# A nanobody against a bacterial DUF4258 domain-containing protein

The starting design was a nanobody that sat against its target, a bacterial DUF4258 domain-containing protein, using all three CDR loops and part of its framework. All structures and binding effects described here were computed, and none was measured.

Target sequence: MTKDEAKECLREFAQIGCFQQSVHCRERMKERQITTDDVLNVFLWGKVTEIEYKKEFDSWQCKVIGKDIDGEDLVFIAGIYEHCHTVRCITVY

Starting nanobody: EVQVVESGGGLVQPGGSLRLSCAASGFALSSGDYGLGWYRQAPGNQHERVAIISLLMGPQYPDSVKGRFTISRDNAKNTGYLQMNSLKSEDTAVYYCAALNDGGDFKAYWGQGTQVTVSS

Numbering is sequential along each chain and follows no antibody scheme. CDR1 reached target Val23, His24 and Arg88, while CDR2 lay against target Gln20, Tyr81, Glu82 and Arg88. CDR3 gathered around target Phe57. In the framework, Tyr39 and Trp110 rested on target Glu56, and Arg49 formed a salt bridge with target Asp58.

Each variant changed the nanobody and was compared with its parent, the best design up to that point.

## Isoleucine in place of Leu100, glutamate in place of Asp102

Both original CDR3 residues lay against target Phe57, and Asp102 formed a salt bridge with target Arg88. Predicted affinity decreased, and no reliable pose emerged. Since hydrophobicity and charge were preserved, side-chain shape or reach probably mattered.

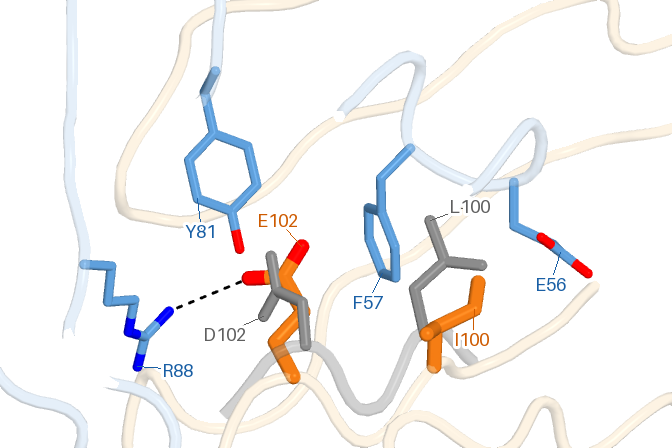
Glu102 and Ile100 are shown in orange, the old side chains in gray, and target Phe57 and Arg88 in blue. Throughout, dashed lines are the polar contacts of just the one model drawn; the description keeps to bonds found in a majority of the models.

## Serine in place of Asp33, tyrosine in place of Asn101

In CDR1, Asp33 hydrogen-bonded to the backbone of target Val23 and His24 and paired with target Arg88. In CDR3, Asn101 only grazed target Phe57. The calculation disfavored the variant and left its placement uncertain. Uncharged serine cannot keep the salt bridge, a plausible cost.

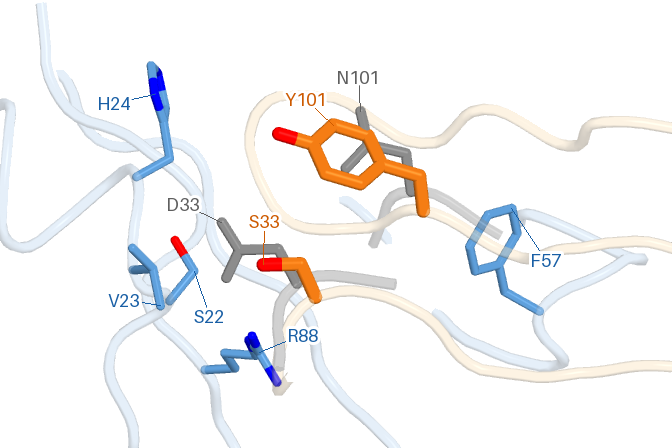
Ser33 and Tyr101 appear with target Val23, His24, Phe57 and Arg88.

## Phenylalanine in place of Leu100, leucine in place of Gly104

Leu100 rested on target Phe57, while Gly104 brushed target His24 and Ile90. These changes were expected to hurt. No dependable structure showed why, though the added bulk may have crowded CDR3.

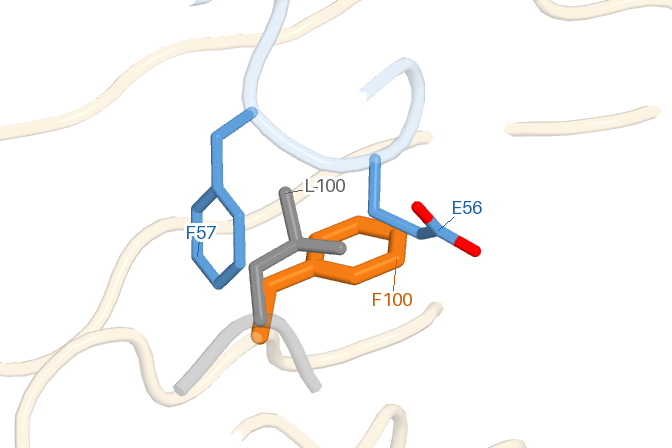
Phe100 is shown with target Glu56 and Phe57.

## Proline in place of Asp33, threonine in place of Phe106

Asp33 linked CDR1 to target Val23, His24 and Arg88, and Phe106 in CDR3 nestled among target Lys54, Phe57, Gln61 and Ile90. The pair was predicted to impair binding, and its contacts were unresolved. Losing either the carboxylate or the broad nonpolar surface could have been responsible.

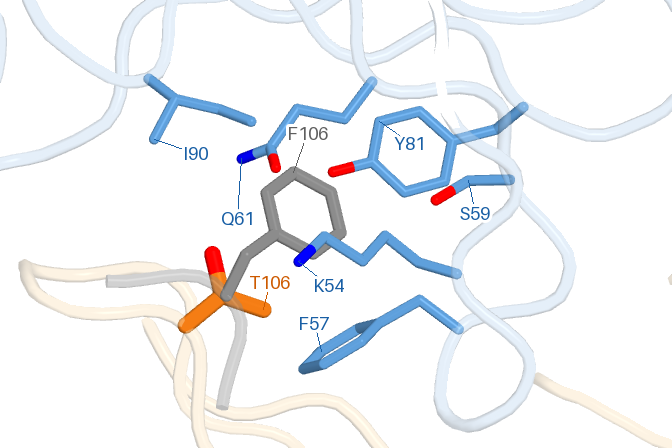
Thr106 is shown with target Lys54, Phe57, Gln61 and Ile90.

## Glycine in place of Asp33, phenylalanine in place of Leu56

Asp33 paired with target Arg88, and Leu56 in CDR2 leaned on that arginine and target Gln20. This variant was inferior by the score and could not be placed with confidence. Glycine removed the acidic side chain, which may have masked any effect of the phenylalanine.

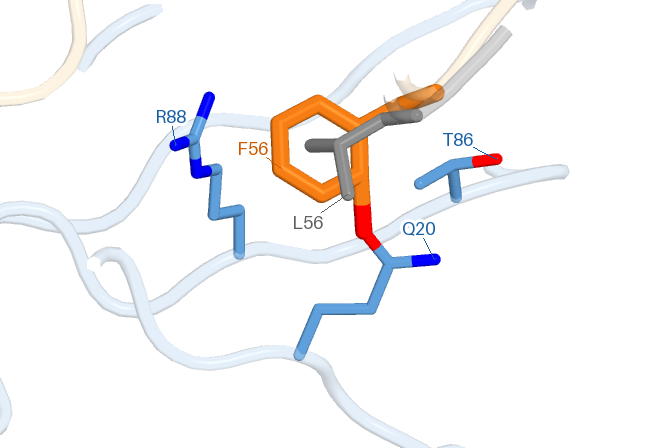
Phe56 appears with target Gln20, Thr86 and Arg88.

## Phenylalanine in place of Leu100, threonine in place of Asn101

Leu100 pressed on target Phe57, which Asn101 touched only lightly. Predicted affinity fell, with no trustworthy pose. A second loss involving Phe100 suggested that an aromatic ring fitted poorly here, although neither variant isolated it.

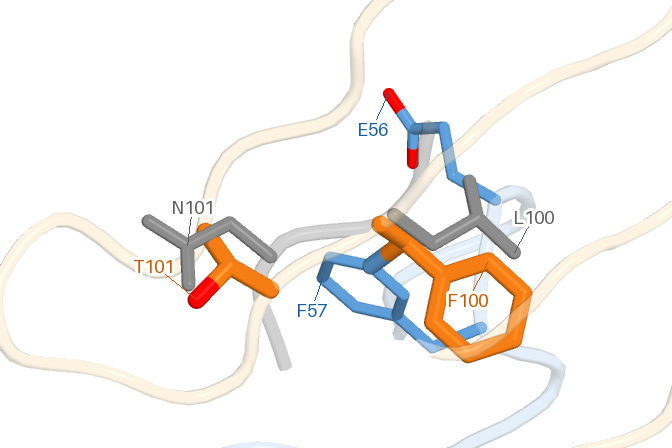
Phe100 and Thr101 appear with target Glu56 and Phe57.

## Isoleucine in place of Leu55, alanine in place of Leu56

In CDR2, Leu55 had no lasting contact with the target, while Leu56 lay on target Gln20 and Arg88. The calculation favored this variant, and it became the parent.

Ile55 skimmed target Gln20 and Arg88. Ala56 settled against target Tyr81, and its backbone hydrogen-bonded to target Thr86. Elsewhere, binder Asp102 gained a hydrogen bond to target Tyr81, and binder Ala108 met target Glu56. The gain may have come from a small reseating of the loops.

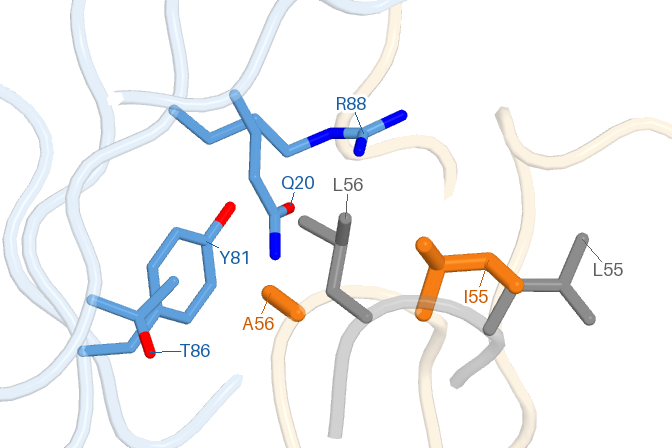
Ala56 and Ile55 are shown with target Gln20, Tyr81, Thr86 and Arg88.

## Histidine in place of Leu100, tyrosine in place of Asp102

In the new parent, Leu100 contacted target Glu56 and Phe57. Asp102 touched the same ring and hydrogen-bonded to target Tyr81 and, through its own backbone, target Arg88. Predicted affinity decreased sharply. The pose was uncertain, but a more polar residue at 100 and a bulky neutral one at 102 probably upset this cluster.

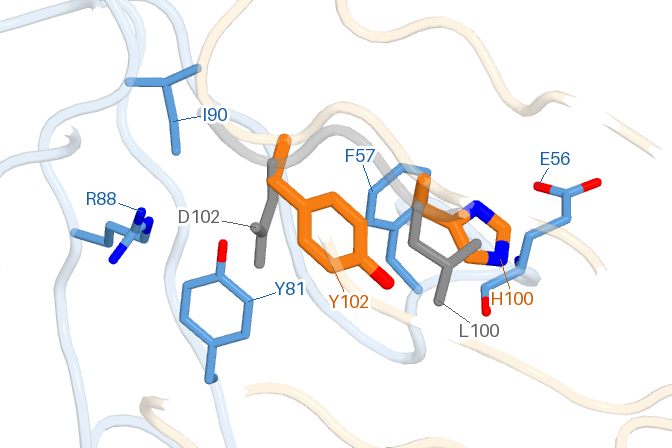
Tyr102 and His100 are overlaid on the parent's pose, with target Phe57, Tyr81 and Arg88.

## Glycine in place of Asp33, tyrosine in place of Leu100

Asp33 still held target Val23, His24 and Arg88, and Leu100 lay on target Glu56 and Phe57. The variant was strongly disfavored by the calculation, which found no convincing arrangement. The changes likely disturbed CDR1's polar contacts and CDR3's packing together.

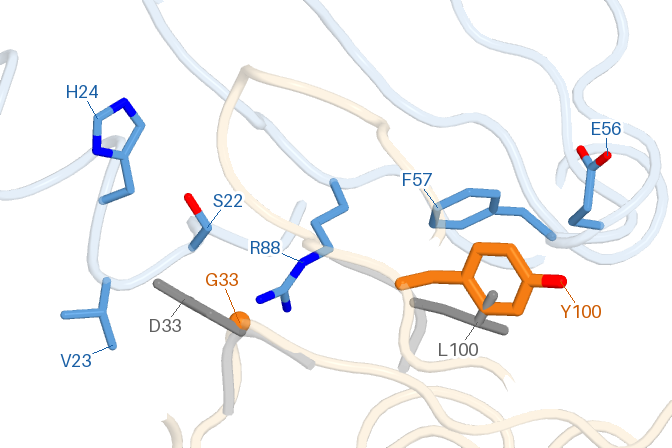
Tyr100 and Gly33 are overlaid on the parent's pose, with target Val23, His24, Phe57 and Arg88.

## Phenylalanine in place of Ala56, leucine in place of Asp105

Ala56 touched target Tyr81 and made a backbone hydrogen bond to target Thr86, whereas Asp105 in CDR3 had no consistent partner. The changes were predicted to improve binding, and both were carried forward.

Phe56 spread across target Tyr81, Thr86 and Arg88, though without the hydrogen bond. Leu105 just reached target Ile90, and binder Gln60 now rested against target Glu82. An aromatic ring suits the flat faces of tyrosine and arginine and may explain the gain, but removing the charge at 105 could also have contributed.

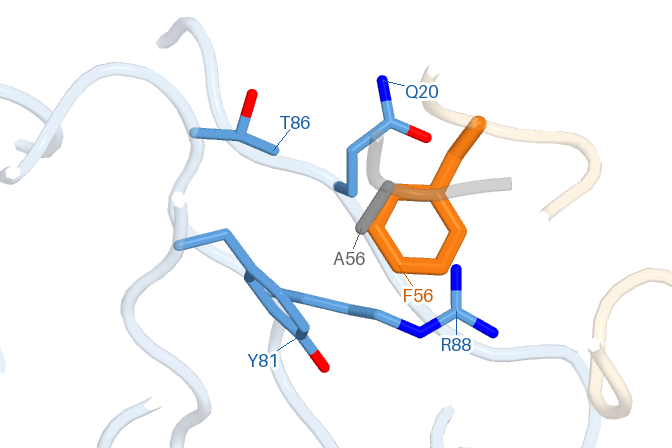
Phe56 is shown with target Gln20, Tyr81, Thr86 and Arg88.

## Leucine in place of Gly32, tyrosine in place of Phe106

The backbone of Gly32 in CDR1 hydrogen-bonded to target Arg88, and Phe106 sat among target Lys54, Phe57, Gln61, Gly79 and Ile90. This pair was expected to hurt considerably, and it yielded no reliable complex. Leucine may have distorted CDR1, or the tyrosine hydroxyl may have lacked room.

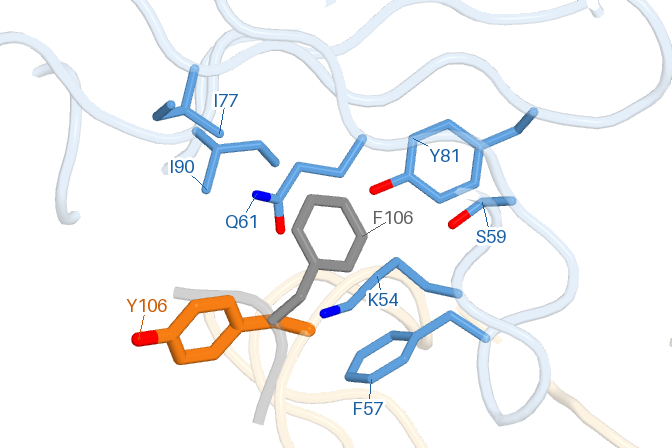
Tyr106 is overlaid on the parent's pose, with target Lys54, Phe57, Gln61 and Ile90.

## Alanine in place of Asp33, serine in place of Gly103

Asp33 joined the target backbone at Val23 and His24 to target Arg88, while the backbone of Gly103 hydrogen-bonded to target Ser22. By the score, the variant was far inferior. Its contacts could not be established, but alanine cannot make aspartate's side-chain bonds, and serine may have restricted CDR3.

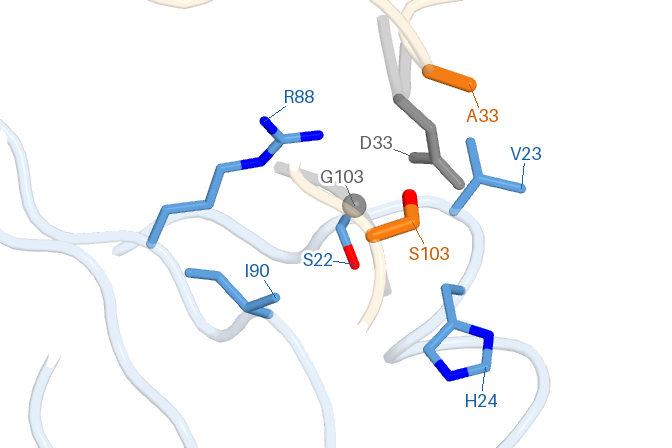
Ser103 and Ala33 appear with target Ser22, Val23, His24 and Arg88.

## Glutamate in place of Asp33, leucine in place of Ile52

Asp33 engaged target Val23, His24 and Arg88, and Ile52 in CDR2 bordered target Phe57. Predicted affinity dropped steeply, and no pose was secure. Both changes preserved chemical character, which suggested that at least one site depended on exact geometry.

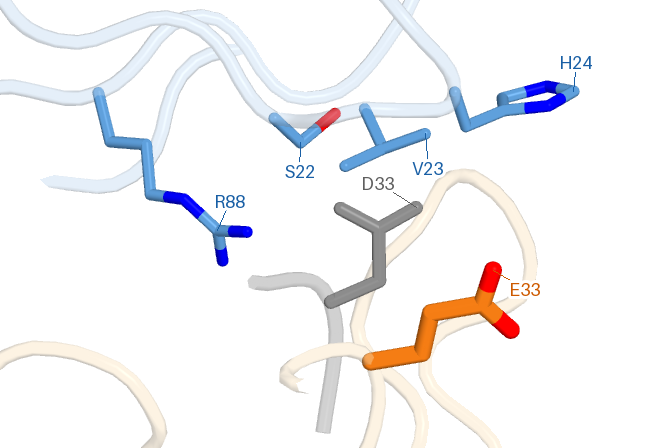
Glu33 is shown with target Val23, His24 and Arg88.

## Arginine in place of Gln60, leucine in place of Phe106

Gln60 in CDR2 touched and hydrogen-bonded to target Glu82. Phe106 contacted target Lys54, Phe57, Gln61, Gly79 and Ile90. Predicted affinity increased, making this variant the parent.

Arg60 formed salt bridges with target Asp58 and Glu82, while Leu106 kept only the packing against target Gln61 and Ile90. A positive charge between acidic side chains seemed the likelier source of the gain, though the leucine's share could not be separated.

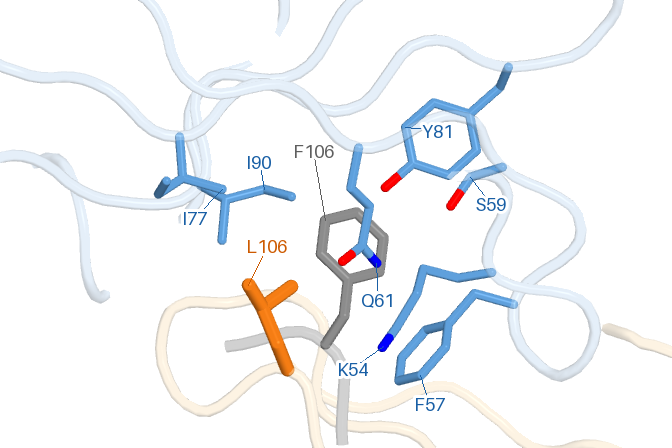
Leu106 appears with target Lys54, Phe57, Gln61 and Ile90.

## Aspartate in place of Phe56, glycine in place of Leu106

Phe56 covered target Gln20, Tyr81, Thr86 and Arg88, and Leu106 lay on target Gln61 and Ile90. The changes were predicted to impair binding severely.

Asp56 touched target Gln20 and formed a salt bridge with target Arg88, while Gly106 only grazed target Phe57. Binder Ala108 gained contact with target Glu56, but binder Asp102 lost its backbone hydrogen bond to target Arg88. The new charge pair apparently could not make up for the lost packing.

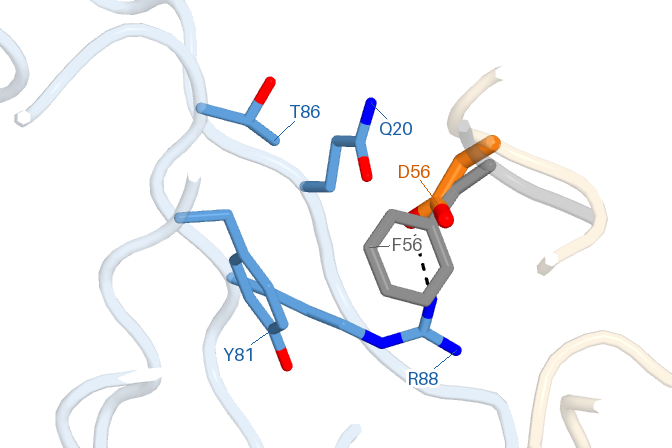
Asp56 is shown with target Gln20, Tyr81, Thr86 and Arg88.

## Leucine in place of Phe56, glycine in place of Leu100

Phe56 occupied the patch around target Tyr81 and Arg88, and Leu100 rested on target Phe57. The calculation heavily disfavored the variant and could not seat it reliably. Both changes removed nonpolar surface, probably loosening the fit.

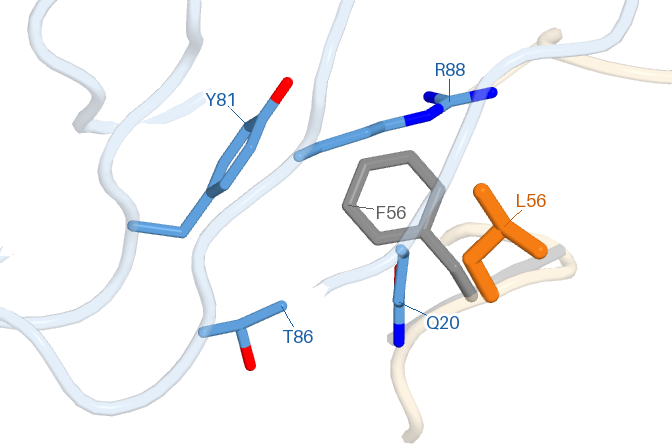
Leu56 appears with target Gln20, Tyr81, Thr86 and Arg88.

## Aspartate in place of Asn101, threonine in place of Ala108

Both original CDR3 residues made only glancing contact with target Phe57. The changes were expected to hurt.

Asp101 and Thr108 stayed at the fringe of that ring, with Thr108 also brushing target Glu56. Binder His47 gained a hydrogen bond to target Glu56, as did binder Arg60 to the backbone of target Asp58. However, binder Asp102 lost its salt bridge with target Arg88, which may have outweighed those additions.

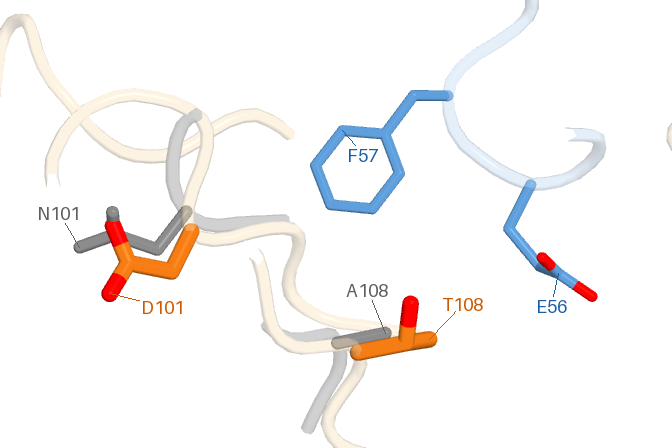
Thr108 and Asp101 are shown with target Glu56 and Phe57.

## Glutamine in place of Arg60, proline in place of Asp102

Arg60 bridged target Asp58 and Glu82, while Asp102 engaged target Phe57, Tyr81 and Arg88. Predicted affinity decreased greatly, and the pose was left in doubt. The likely cost was the removal of charged partners from both loops, perhaps compounded by proline's rigid backbone.

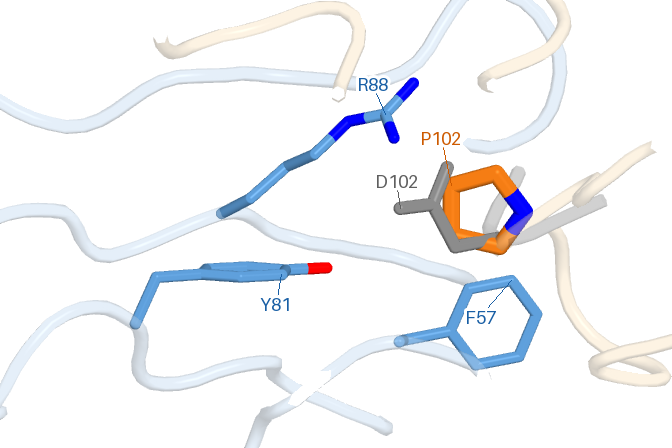
Pro102 appears with target Phe57, Tyr81 and Arg88.

## The resulting design

The best design overall carried Ile55, Phe56, Arg60, Leu105 and Leu106. It was far superior to the start by the score, and its interface was predicted with moderate confidence.

Final nanobody: EVQVVESGGGLVQPGGSLRLSCAASGFALSSGDYGLGWYRQAPGNQHERVAIISIFMGPRYPDSVKGRFTISRDNAKNTGYLQMNSLKSEDTAVYYCAALNDGGLLKAYWGQGTQVTVSS

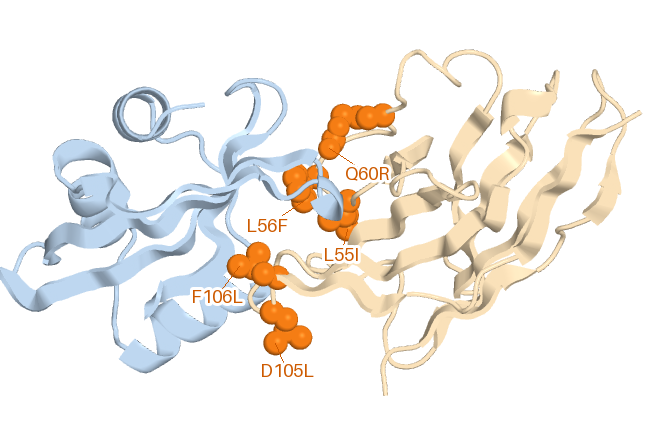
The whole complex shows the target in pale blue, the nanobody in pale orange and the changed side chains as orange spheres.

## What this target wants from a binder

Every variant combined two changes, so preferences at single positions remain inferences.

Around target Arg88, the predictions favored short acidic side chains at binder positions 33 and 102, which also bonded to the target backbone at Val23 and His24 and to target Tyr81, respectively. Against target Phe57, they favored the aliphatic Ile52 and Leu100. In CDR2, they preferred phenylalanine at 56, over target Tyr81, Thr86 and Arg88, and arginine at 60, between target Asp58 and Glu82. Position 106 suited leucine or phenylalanine beside target Gln61 and Ile90. Framework Tyr39, Arg49 and Trp110 held the target around Glu56 and Asp58 but were never varied.

The predictions argued against replacing Asp33 or Asp102, even with glutamate, and against reshaping Leu100. They also disfavored variants that replaced Asn101, added side chains to Gly32, Gly103 or Gly104, or put glycine, threonine or tyrosine at 106.